# Minibinder mutations against a putative pre-16S rRNA nuclease

The starting design is a 74-residue minibinder that lies against a putative pre-16S rRNA nuclease from Hyphomicrobiales, making contact mainly through its second helix.

Target sequence: MQQWSREPVTQPSQDAPAEPPVTTDAALFASALAPSRRLIGLDVGTKTIGLALSDVTRTIATGFETMKRSKFRQEAAYLVALAEQHALTGVVVGLPINLDGSEGPRAQSSRAFARNLVRILPLPILLWDERLTTAAAERLLIEADQSRKRRAEVVDRVAATLILQGALDRLAHLAPPREET

Starting binder: NDDDDDSPAGRRRRALKRAMRRNKKRQKILKQQIEEYKKLDDNEENAKIIDGLEIALIAMGIKYAYLAELLAAL

Along helix 2, binder G52 makes a backbone hydrogen bond with target G63, and binder I55, I58, A59 and I62 cover a largely nonpolar surface that includes target L140, V158 and L162. Binder D51, K63 and E69 form salt bridges with target R157, D169 and R139, respectively. From helix 1, binder R26 also reaches target D169.

All structures and binding outcomes here are computed predictions, with no experiments behind them. Each candidate is built on the incumbent, the best design so far, and compared with it. Residues belong to the binder unless marked as the target's.

## 1. R22K, R26D and A65L

R26 rests on target Q165 and pairs with target D169, while R22 and A65 only graze target H173 and L140, respectively. In our computational screen, these mutations are predicted to weaken binding greatly.

K22 picks up a salt bridge to target D169, D26 has no lasting contact, and L65 stays peripheral. An aspartate near an acidic partner is probably repelled, and the new lysine pairing does not appear to compensate.

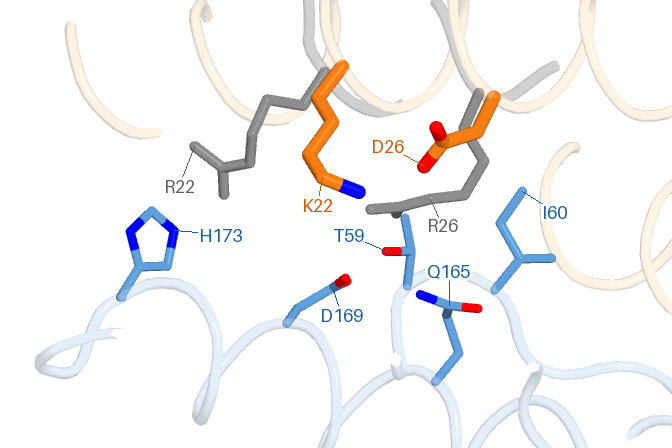
R26D and R22K near target Q165, D169 and H173, with old side chains in gray, new ones in orange and target residues in blue. Each close-up shows one of several predicted models, with close polar atoms joined by dashes; the discussion ignores those that don't recur across predictions.

## 2. D51T, A56K and K63L

D51 and K63 pair with target R157 and D169, and A56 sits against target T62. Carrying these mutations, the modelled complex appears far less stable than the incumbent.

The binder cannot be placed reliably, so its new contacts are unknown. Removing the charge pairs and crowding a long lysine against the target's strand are both plausible causes.

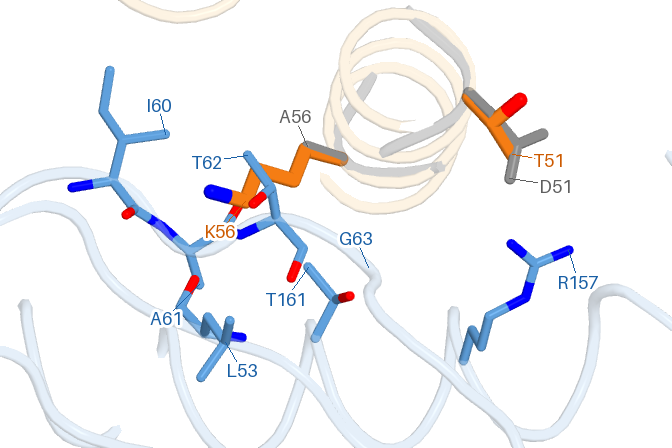
A56K and D51T, laid onto the earlier design's pose, near target T62, G63 and R157.

## 3. R26T, D51A and I55D

R26 and D51 form salt bridges with target D169 and R157, and I55 nestles among target G63, V154, R157 and V158. Evaluated together, the mutations are predicted to hurt binding badly.

T26 leans on target I60, A51 makes no stable contact, and I58 comes away from target V158. D55 takes over the pairing with target R157, but a carboxylate is probably a poor cover for the valines that isoleucine touched.

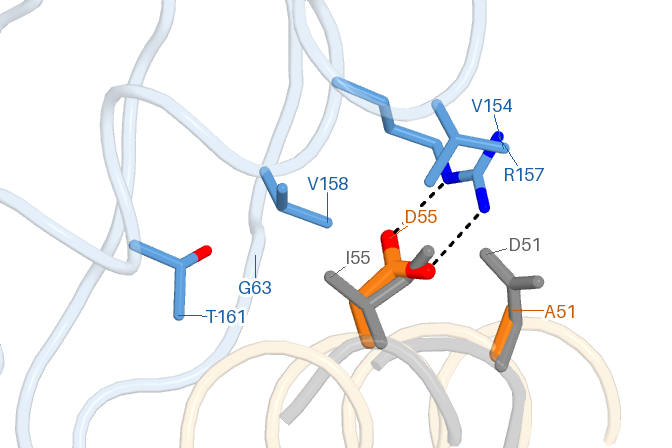
I55D and D51A beside target V154, R157 and V158.

## 4. R26I, I55L and K63R

R26 and K63 share target D169, while I55 reaches both the strand at target G63 and the helix around target V158. In this variant, interaction with the target is expected to be strongly disfavored.

I26 settles on target I60, and both R63 and R22 pair with target D169. L55 keeps only target R157 and V158, and the backbone bond from G52 to target G63 disappears. Leucine branches differently from isoleucine and may seat the helix less well, although its effect is not isolated.

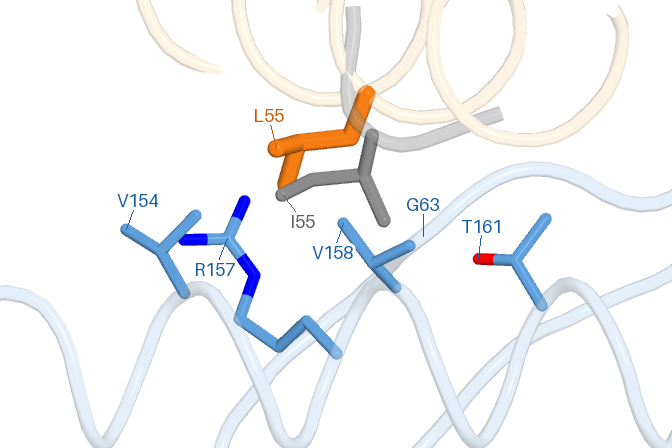
I55L among target G63, V154, R157 and V158.

## 5. R26Y, L30K and E69N

R26 and E69 pair with target D169 and R139, and L30 brushes target I60. As a result of these mutations, much of the predicted affinity is lost.

No dependable arrangement of the complex emerges. The likely costs are the removal of salt-bridging charges on both helices and a new charge beside the nonpolar target I60.

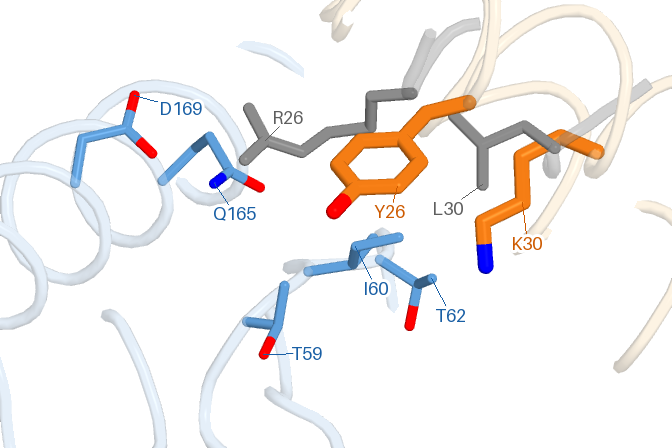
R26Y and L30K near target I60, Q165 and D169.

## 6. R26S, D51F and G52L

R26 and D51 engage target D169 and R157, and G52 bonds to the backbone of target G63. The combination makes predicted binding much weaker.

The binder's position becomes uncertain. Adjacent bulky, nonpolar side chains may obstruct its approach to the strand, and neither serine nor phenylalanine can replace a salt bridge.

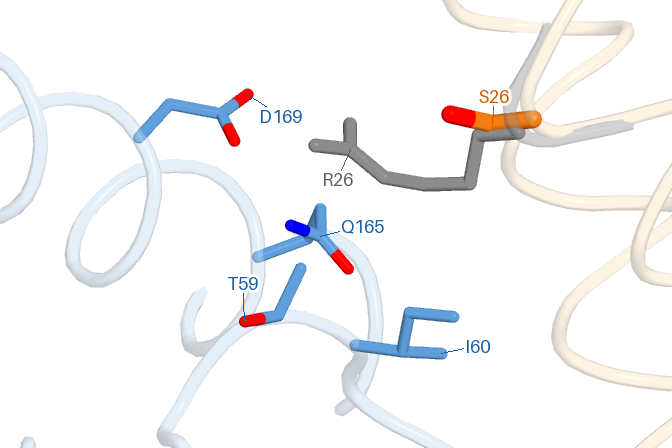
R26S, laid onto the earlier design's pose, near target I60, Q165 and D169.

## 7. A59G and I62V

A59 lies against target T161 and L162, and I62 against target A137, L140 and L141. In our screen, shortening both is predicted to weaken binding.

V62 keeps the same partners, whereas G59 only skims target V158 and L162. This suggests that the alanine methyl supplies useful packing, though the smaller valine may share the cost.

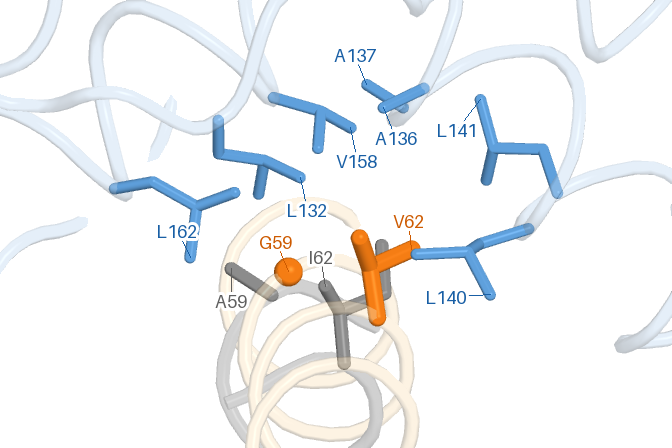
I62V and A59G with target A137, L140, L141 and L162.

## 8. R26Y and I58R

R26 contacts target Q165 and D169, and I58 covers target V158. With these mutations, the modelled complex appears less stable than the incumbent.

Y26 spreads over target T59, I60 and Q165 and hydrogen-bonds to target D169, while R58 pairs with target D145. I29 gains target I60, but I55 loses target V154, and I62 trades target A137 and L140 for target E138 and I142. The new contacts apparently do not repay the disturbed packing along helix 2.

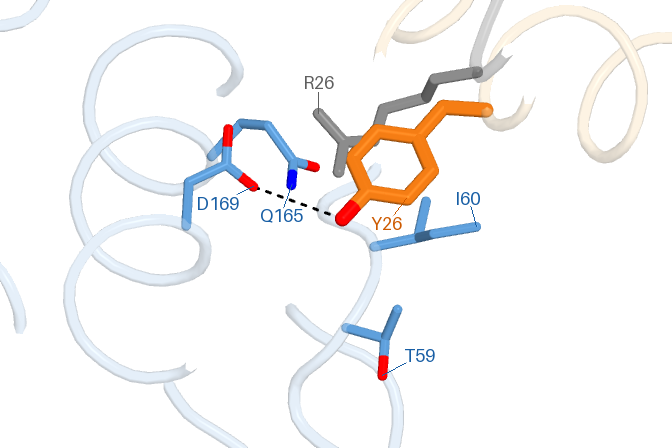
R26Y beside target T59, I60, Q165 and D169.

## 9. R22I, L30F and I55Q

R22 and L30 lightly touch target H173 and I60, while I55 fits against target G63, V154, R157 and V158. On evaluation, this set hurts computed binding severely.

There is no trustworthy pose from which to read contacts. A polar glutamine at the largely nonpolar site of I55 is a reasonable suspect, but the helix 1 mutations cannot be excluded.

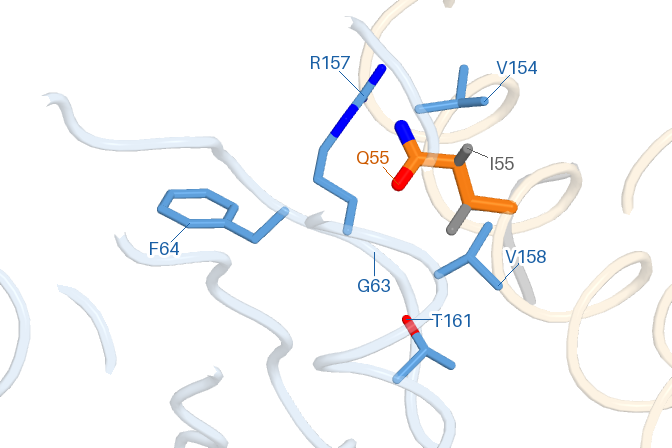
I55Q, laid onto the earlier design's pose, among target G63, V154, R157 and V158.

## 10. D6P and A56G

D6 lies in a loop with no regular target contact, and A56 presses on target T62. In this variant, interaction with the target is expected to be favored. Both mutations carry forward into a new incumbent.

P6 stays off the interface, and G56 lightly touches target A61, T62, G63 and T161. I29 and L30 now pack against target I60, and K48 pairs with target E65, while R26 leaves target Q165. Removing the methyl may let the binder settle closer to the strand, although an indirect effect of the proline remains possible.

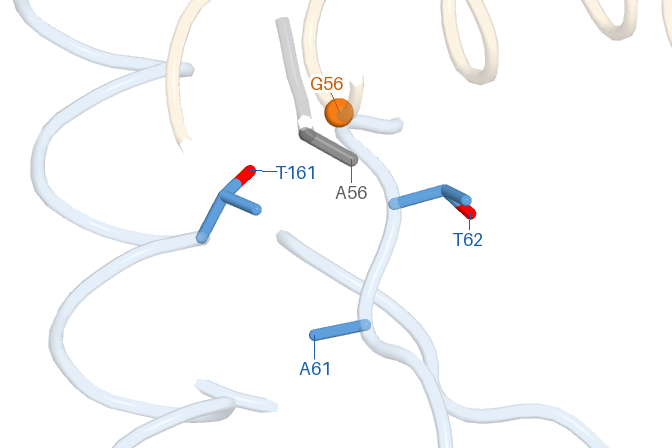
A56G next to target A61, T62 and T161.

## 11. I29T, E45A and K63M

I29 rests on target I60, E45 has no consistent partner, and K63 pairs with target D169. With these mutations, predicted affinity is neither appreciably gained nor lost, and the incumbent stays.

T29 still meets target I60, and A45 remains unengaged. M63 exchanges the salt bridge for packing against target L162 and Q165. That may be an even trade, or the mutations may offset one another.

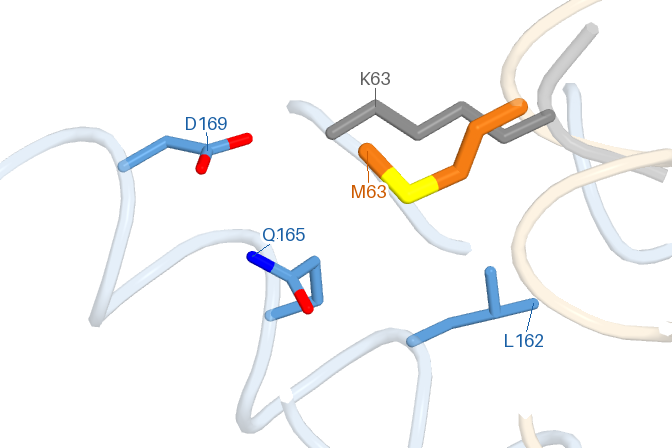
K63M with target L162, Q165 and D169.

## 12. G52A and M60L

G52 bonds to the backbone of target G63, and M60 lies against target Q165. The pair makes modelled binding much weaker.

A52 preserves the backbone bond, but L60 has no lasting contact, and K48 separates from target E65. Branched leucine may lack the reach of methionine, and the added methyl at position 52 may also nudge the helix.

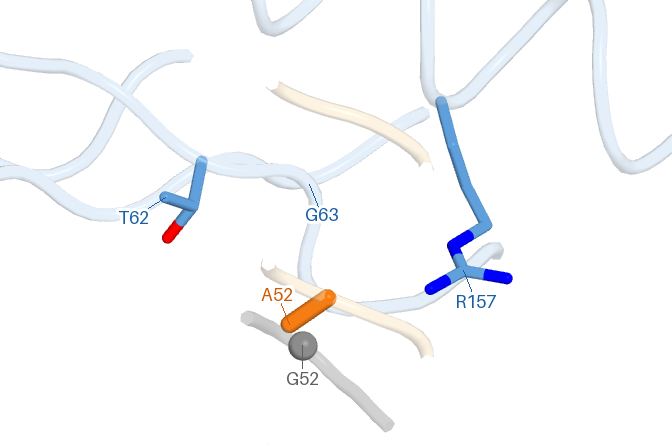
G52A near target T62, G63 and R157.

## 13. G52A and Y66D

G52 holds the backbone bond to target G63. Y66, which touched target L132 and A136 at the start, has no stable contact in the incumbent. In our screen, these mutations are predicted to weaken binding.

A52 keeps the bond, D66 finds no partner, and D51 gains a salt bridge to target R150. K48 again loses target E65, which suggests that alanine at position 52 shifts this end of the helix.

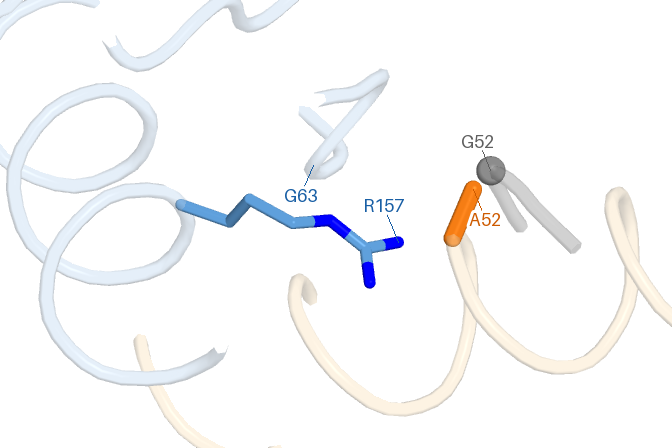
G52A beside target G63 and R157.

## 14. R26A, L53M and I62M

R26 now rests on target I60 while pairing with target D169. L53 grazes target T62, and I62 covers target A137 and L140. Carrying these mutations, the computed complex appears far less stable than the incumbent.

A26 retains target I60 but loses the salt bridge. M53 remains marginal, and M62 adds target A136 to the existing packing. The missing charge at position 26 is the most visible explanation, though the methionines may also contribute.

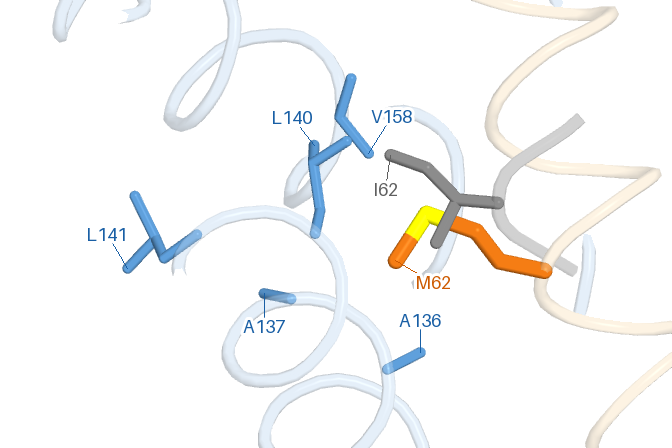
I62M against target A136, A137 and L140.

## 15. D51M, I58Y and E69D

D51 and E69 pair with target R157 and R139, and I58 sits on target V158. Evaluated as a set, the mutations hurt predicted binding.

Y58 keeps target V158, reaches target L140 and hydrogen-bonds to target E143. However, M51 merely brushes target R157, D69 loses its partner, and K48 parts from target E65. The lost salt bridges probably outweigh the tyrosine's gains, with aspartate perhaps too short at position 69 despite having the same charge.

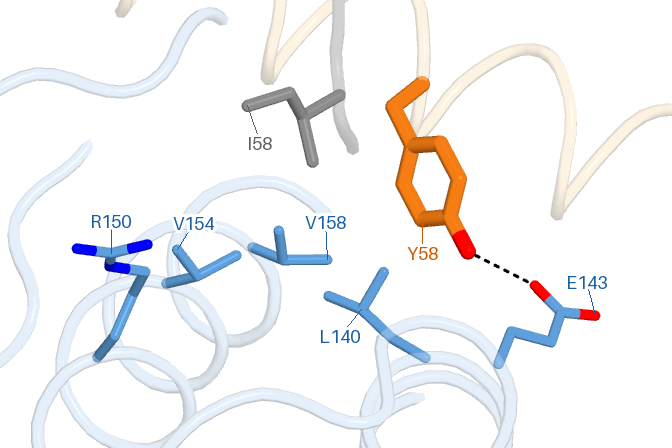
I58Y near target L140, E143 and V158.

## 16. R26K, K63M and Y66D

R26 and K63 both pair with target D169, R26 also touches target I60, and Y66 has no regular partner. In this variant, interaction with the target is predicted to be favored. It becomes the incumbent, with all three mutations retained.

K26 preserves the arginine's contacts, M63 packs against target L162 and Q165, and D66 just reaches target A136. Lysine at position 26 may be enough for target D169, freeing position 63 for nonpolar packing. K63M and Y66D each appear in earlier candidates that bring no gain, so the credit stays with the combination.

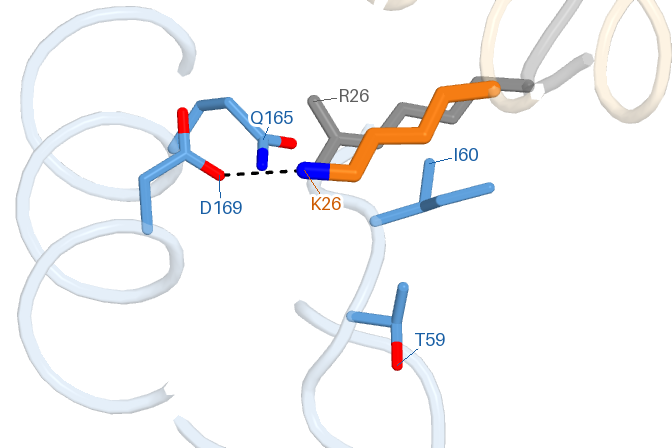
R26K beside target I60, Q165 and D169.

## 17. G52N and M63K

G52 bonds to the backbone of target G63, and M63 lies on target L162 and Q165. As a result of these mutations, predicted affinity is essentially unchanged, and neither is kept.

N52 retains the backbone bond, packs against target G63 and F64, and hydrogen-bonds to target R157 and the backbone of target F64. K63 only skims target L162 and does not regain its salt bridge. Gains at position 52 may balance losses at 63, and position 52 appears able to accept a suitable polar side chain.

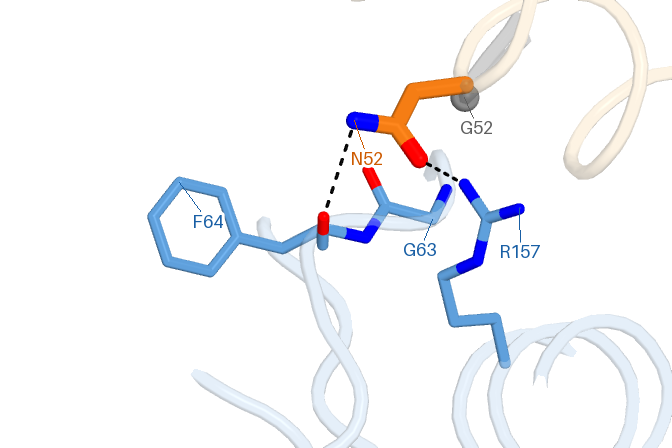
G52N with target G63, F64 and R157.

## The final design

The best design overall is candidate 16, which carries D6P, R26K, A56G, K63M and Y66D. It is predicted to bind far better than the starting design, and its interface is modelled with confidence.

Final binder: NDDDDPSPAGRRRRALKRAMRRNKKKQKILKQQIEEYKKLDDNEENAKIIDGLEIGLIAMGIMYADLAELLAAL

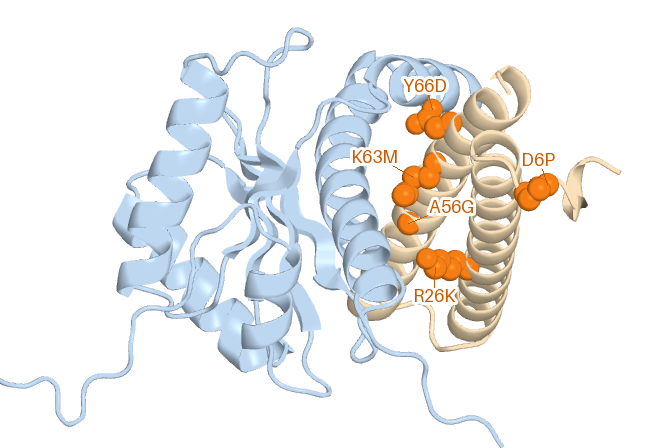
The whole final complex, with the target in pale blue, the binder in pale orange and the side chains that differ from the start as orange spheres.

## What this target wants from a binder

Every candidate combines mutations, so preferences at single positions are inferences. The predictions favor a nonpolar face on helix 2, with I55 and I58 over target V158, A59 against target T161 and L162, and I62 reaching target A136, A137 and L140. Methionine suits positions 60 and 63 beside target Q165. Facing the target's strand, glycine is favored at 56, and either glycine or possibly asparagine at 52, whose backbone bonds to target G63.

Around this face, the predictions favor complementary charges: D51 for target R157, E69 for target R139, and lysine or arginine at 26 for target D169. Helix 1 adds I29 and L30 against target I60 and a hydrogen bond from R22 to target H173.

The predictions argue against removing the charges at 26 and 51, shortening E69, or replacing I55, even with leucine. Alanine or leucine at 52, lysine at 56, arginine or tyrosine at 58, glycine at 59 and leucine at 60 also occur only in candidates with weaker predicted binding. New contacts are generally not favored when they come at the expense of the central packing or the salt bridges at 26, 51 and 69.